A nanobody against the vanillate O-demethylase oxidoreductase VanB

A tryptophan on one strand of the bacterial protein VanB marks our site, which also takes in helices and loops rich in aromatic residues.

The target sequence: MDNTEYSDRIERSVVIQASRGRVWRALTSAEEFGRWFGVDLKGQTFVAGQQTRGQTIYPGYEHMKFDVVVERIEAMDVFSFRWHPYAVDPTVDYSQEPATLVTFTLTEAPRNGTLLAVVESGFDHVPAHRRLEAFGMNSRAWEYQMNNIGQYIATYPGEQGRR

The starting nanobody: QLQLVESGGGLVQAGGSMRLSCAASGTISDYMMGWHRQAPGKQRELVARINNGIILYDDSVKGRFTISRDNTKNTVYLQMNSLKVEDTAVYYCAAEKPKVPVFSGPFETYWGQGTQVTVSS

Folding the sequences together gives this model.
């Protein structure tokens, strides 16, 4: 039982010792996003206002789909999309629920690092019967994923001082 | 399958210190490790969690408690300083990771049986 106090929003952050451009690419290149996030997005491009879909790369869980509508792509600053949190039941059509908004932001951090923050908001509009569980599961998932993107970039640093 | 056993609890006076340990039956390096506590009549709440270099503390314990881990001993620690009567609770060790390496998927979670910490004034 995770007793994280319920809120309308989840907030997590990580300082990554990499340039803002490198972190931006890891977020906004769909193929790179998928590599650290755990979904197959090869050949896809995030486009504001459009849906992006991918399948989990984990065998036996192909029914768990990444399915987002991209909202904002503001270069080197903000990347956001809408989805349905903890949408893990293949018999449920989550498209009838209000979406939550996931927003990544980048700011400068000491020693030429980047502060990456993620905020998922709108949990007050998730149906009451699943709201607390969805909030708790996504809270732990974002904590896990903030570590994953940091490790991914550390493993694949790319060009130093990327422009 | 992962078993977690807490130790180090007991009675301590307010202002005192105590160190909790959580021994795991197997490798913990892949898990988010954490301490939770449950006071009488309250729900279990997160105290601290460590995921590699990322540490999260509940606001009520920041500056007083320190979580750490020793992956070679498969052990997680909670150093508790400046203890208050309000810290009285059963403390539980937890190990968590996603069952699948994707967003918001279900989590594999293991709990210890708990160790009592009692802070007297």
């Amino acid at each position: 039982m995770d007793n994280t106090e319920y809120s309308d929003r989840i907030e997590r952050s990580v300082v990554i010792q990499a340039s803002r451009g490198r972190v931006w690419r890891a977020l906004t290149s769909a193929e790179e996003f998928g590599r650290w996030f755990g979904v197959d997005l090869k050949g896809q491009t995030f486009v504001a206002g459009q849906q992006t879909r991918g399948q989990t790369i984990y065998p036996g869980y192909e029914h768990m789909k990444f399915d987002v509508v991209v909202e904002r792509i503001e270069a080197m600053d903000v990347f956001s999309f809408r989805w349905h949190p903890y949408a893990v039941d293949p018999t449920v059509d989550y498209s009838q629920e209000p979406a939550t908004l996931v927003t990544f932001t980048l700011t400068e951090a000491p020693r030429n690092g980047t502060l990456l923050a993620v905020v998922e908001s709108g949990f007050d509009h998730v149906p009451a019967h699943r709201r607390l569980e969805a909030f708790g599961m996504n809270s732990r998932a974002w904590e896990y994923q903030m570590n994953n993107i940091g490790q991914y970039i550390a493993t694949y640093p790319g060009e130093q001082g990327r422009r | 399958q992962l078993q977690l056993v807490e130790s180090g609890g007991g009675l301590v006076q307010a202002g005192g210190s105590m160190r909790l340990s959580c021994a795991a039956s197997g490798t913990i390096s892949d898990y988010m490790m954490g301490w939770h506590r449950q006071a009488p009549g309250k729900q279990r709440e997160l105290v601290a969690r460590i995921n590699n270099g990322i540490i999260l503390y509940d606001d009520s314990v920041k500056g007083r408690f320190t979580i750490s881990r020793d992956n070679t001993k498969n052990t997680v620690y909670l150093q508790m300083n400046s203890l208050k009567v309000e810290d009285t609770a059963v403390y539980y060790c937890a190990a968590e990771k996603p069952k699948v390496p994707v967003f918001s998927g279900p989590f594999e979670t293991y709990w210890g049986q708990g160790t009592q910490v009692t802070v007297s004034s």

Every structure and binding outcome here comes from computation, with no experiment behind it. Numbering runs sequentially along each chain rather than by an antibody scheme. Each candidate is compared with the parent sequence, the best design so far.

Q: What happens with I54V, which trims a side chain in the binder's CDR2?

A: Predicted affinity is about the same, so the parent sequence stays. Valine meets the same target residues as isoleucine, V14, M146 and N147, suggesting that the extra methyl group adds little.

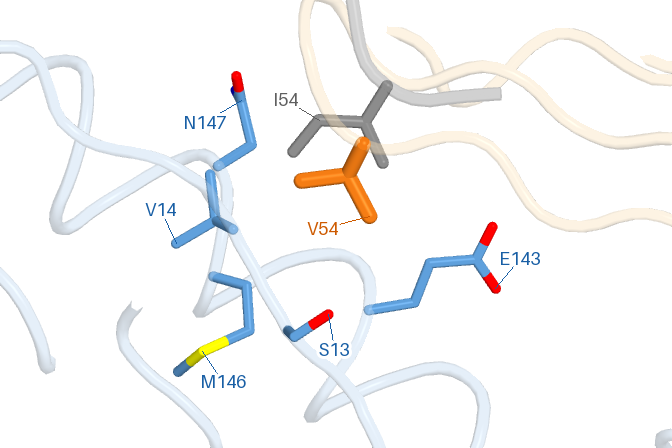
I54V near target V14, M146 and N147, with the old side chain gray, the new one orange and target residues blue. Here and below, any dashes link polar atoms that lie close in one sampled model; the text follows the consensus of the predictions, so the two can differ.

Q: What does a larger ring in CDR3 do, as in F107W?

A: This candidate is predicted to bind far better and becomes the parent sequence. Tryptophan keeps phenylalanine's contacts with target R140 and A141 and also reaches Y144, probably covering more of the helix. Binder F103 also gains contact with target N138 and A141.

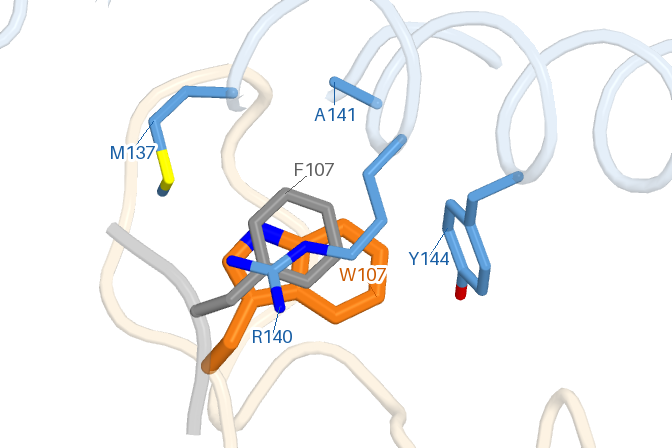
F107W beside target R140, A141 and Y144.

Q: How does L56H fare in CDR2?

A: The predicted effect is positive, and the edit is carried forward. Leucine only grazes target R12 and E143, whereas histidine rests against R12. A flat, polar ring may be a better neighbour for arginine.

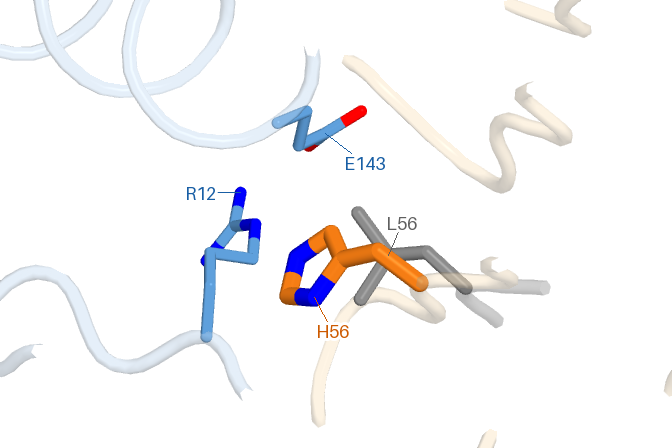
L56H with target R12 and E143.

Q: Suppose position 54 turns aromatic, with I54F?

A: Predicted affinity decreases sharply. Isoleucine fits against target V14, M146 and N147, but the phenylalanine variant cannot be placed reliably on the target. The ring may be too bulky, though there are no new contacts to confirm it.

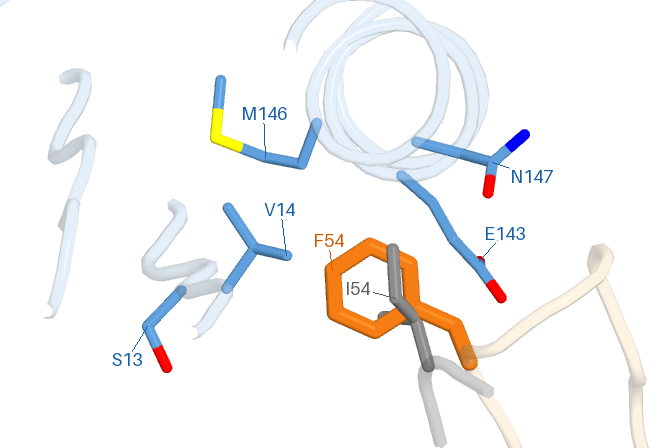
I54F near target V14, M146 and N147.

Q: What if N52G removes a CDR2 side chain altogether?

A: The predicted effect is neutral, and the parent sequence keeps asparagine. Its hydrogen bond to target N147 gives way to a faint contact, while binder M32 picks up target R140. That bond appears dispensable.

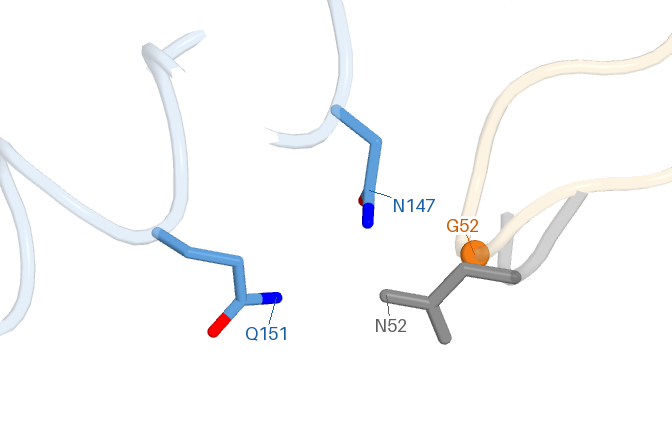
N52G beside target N147 and Q151.

Q: Back in CDR3, what would you expect from F103W?

A: It is predicted to bind far worse. Phenylalanine nestles among target F37, W83, N138, A141, W142 and Q145. Tryptophan retains F37 and W83 but trades the others for V39, T56, M64, K65 and F66, suggesting that it is too large for the original seat.

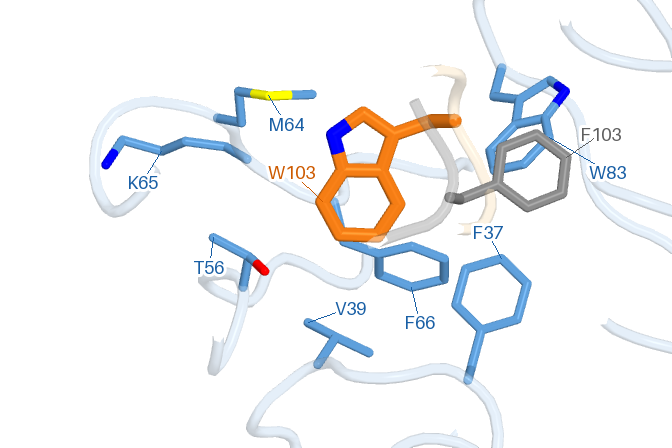
F103W among target F37, M64, F66 and W83.

Q: And P101M, which puts a flexible side chain into CDR3?

A: The predicted effect is strongly negative. Methionine keeps proline's contact with target Y58 and adds Y144, while binder H56 loses target R12. Proline's restraint on the backbone may matter more than extra reach.

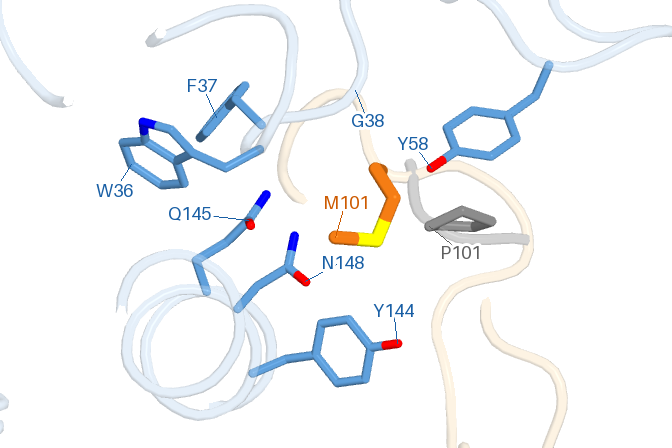
P101M with target Y58 and Y144.

Q: How about P98N, a polar edit in the same loop?

A: Predicted affinity decreases greatly. Both residues lie against target Y144, although binder M32 loses that tyrosine. The contacts explain little here; this proline may also help shape the loop.

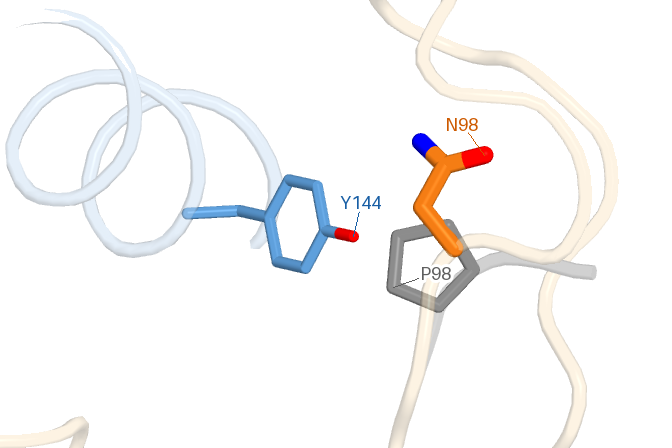
P98N beside target Y144.

Q: What follows when V102A shortens a CDR3 side chain?

A: The candidate is predicted to bind much worse. Valine touches target T56 and Y58, whereas alanine meets F37 in a shifted pose. Binder F103 loses target F37, W83 and N138, so valine probably helps position its aromatic neighbour.

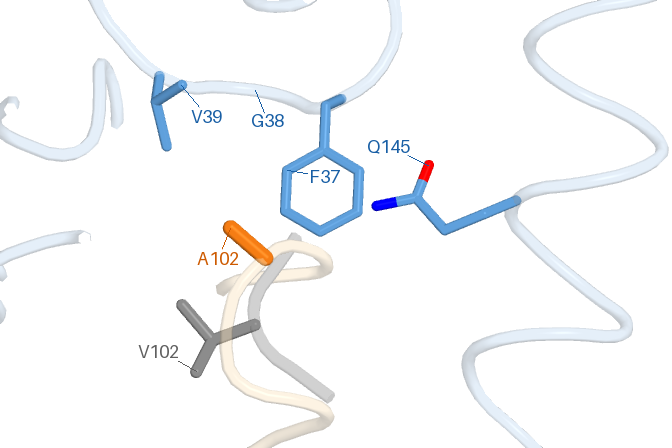
V102A near target F37 and G38, with the parent overlaid on the candidate's pose.

Q: Where does W107D, an acid in place of a ring, leave us?

A: Predicted affinity decreases steeply. Tryptophan lies against target R140 and Y144, and with aspartate no dependable arrangement emerges. An acid could in principle pair with arginine, but it apparently cannot replace the broad aromatic surface.

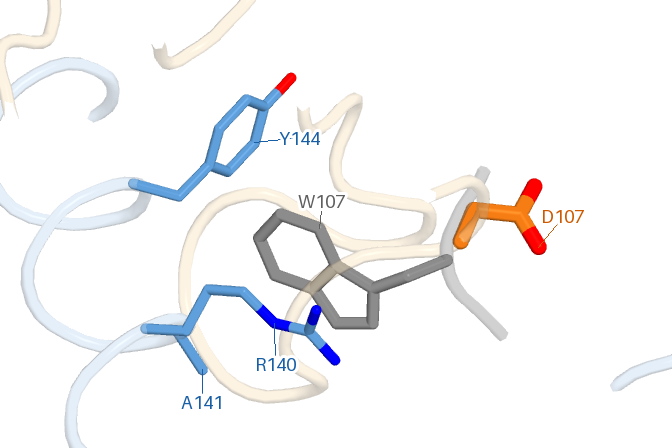
W107D overlaid on the parent's pose, near target R140, A141 and Y144.

Q: What about F103L, which exchanges a ring for a branched chain?

A: It is predicted to bind far worse. Leucine still reaches target F37, W83, N138, A141 and W142, losing only Q145. With tryptophan also disfavored, this pocket seems to select for phenylalanine's particular size and shape.

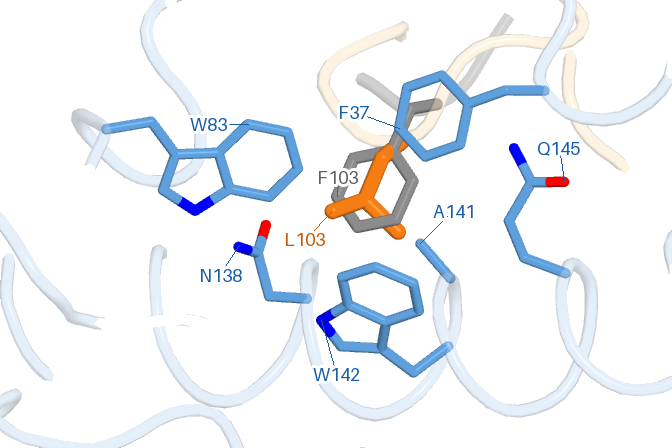
F103L among target F37, W83, W142 and Q145.

Q: In CDR2, how does the hydrophobic edit N52I turn out?

A: The predicted effect is large and negative. Isoleucine still hydrogen-bonds to target N147, through its backbone, and touches Q151. Elsewhere, binder H56 loses target R12, and binder F103 loses target N138 and A141. Since glycine is tolerated, the likely problem is branched bulk disturbing the wider fit.

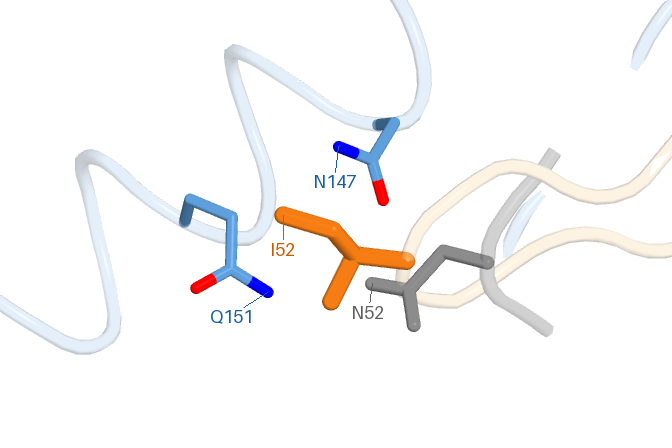
N52I with target N147 and Q151.

Q: What comes of removing a CDR2 charge with R49N?

A: Predicted affinity decreases. Arginine sits near the like charge of target R12, but it also contacts R140 and forms a salt bridge with E143. Asparagine keeps only E143, now through a hydrogen bond. The salt bridge and longer reach seem to outweigh any repulsion.

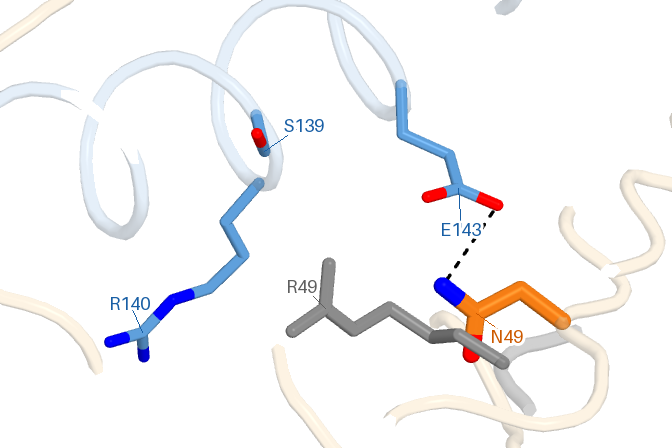
R49N near target R140 and E143.

Q: And adding a charge to CDR3 with P106D?

A: This one is predicted to bind much worse. Proline leans against target Y61, while aspartate hydrogen-bonds to it. That bond probably fails to repay the lost rigidity and the cost of drawing a charge out of water.

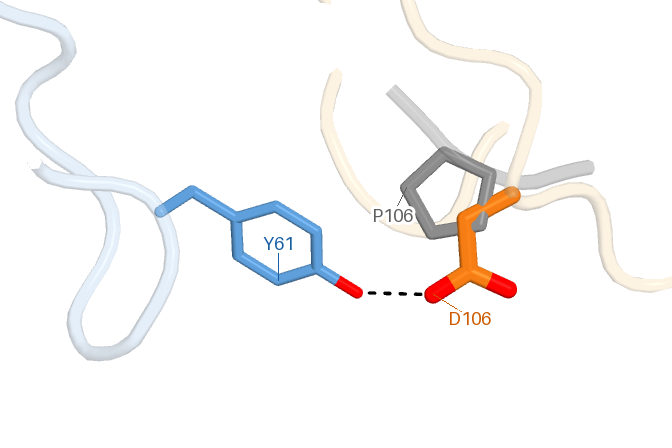
P106D beside target Y61.

Q: What if G53Q gives a CDR2 glycine a side chain?

A: Predicted affinity increases, and the edit joins the parent sequence. Glycine makes no consistent contact, whereas glutamine touches target V14 and hydrogen-bonds to the backbone of V15. Its long amide side chain plausibly ties the loop to this strand.

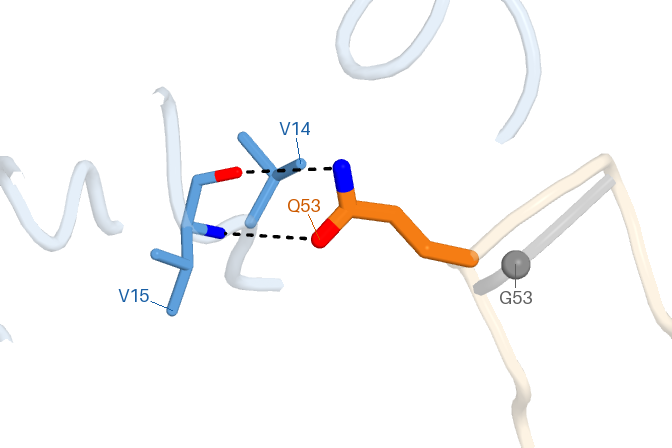
G53Q with target V14 and V15.

Q: With Q53 in the binder, how does F103L fare?

A: The predicted effect is again strongly negative. Leucine holds target F37 and W83 but loses phenylalanine's contacts with N138, A141, W142 and Q145. In both backgrounds, phenylalanine appears to fill the pocket better.

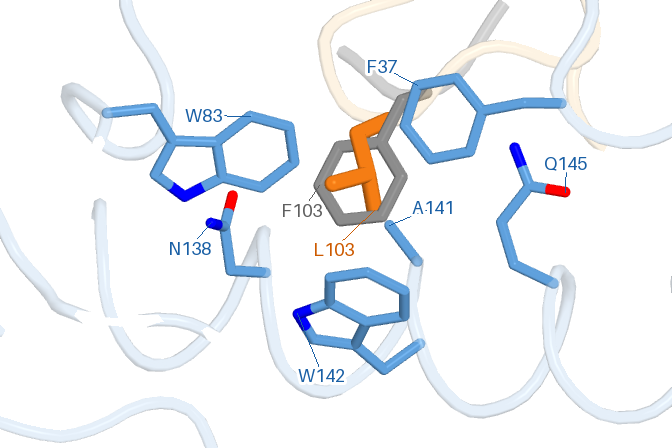
F103L near target F37, W83, N138 and W142.

The best design in the series is F107W+L56H+G53Q, predicted to bind far better than the start, with a confidently modelled interface.

Its sequence: QLQLVESGGGLVQAGGSMRLSCAASGTISDYMMGWHRQAPGKQRELVARINNQIIHYDDSVKGRFTISRDNTKNTVYLQMNSLKVEDTAVYYCAAEKPKVPVFSGPWETYWGQGTQVTVSS

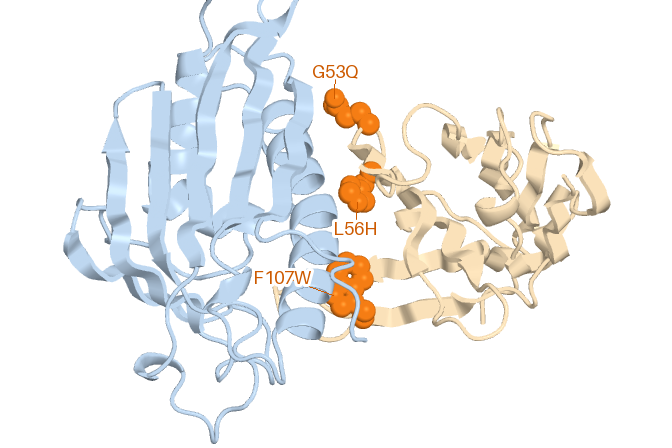
The whole complex, with the target pale blue, the binder pale orange and the side chains of F107W+L56H+G53Q as orange spheres.

For a binder to VanB, the predictions favor aromatic anchors in CDR3, each matched to its place: phenylalanine at 103, in the pocket lined by target F37, W83 and W142, and tryptophan at 107, against target R140 and Y144. Around them, they favor valine at 102 and prolines at 98, 101 and 106, which meet target tyrosines and probably hold the loop's shape.

In CDR2, they favor arginine at 49 to pair with target E143, glutamine at 53 to reach the strand backbone, histidine at 56 against target R12, and isoleucine or valine at 54. Position 52 accepts asparagine or glycine. They argue against phenylalanine at 54, isoleucine at 52, acids at 106 or 107, shrinking 102, resizing 103, and giving up those prolines, even for a new contact or hydrogen bond.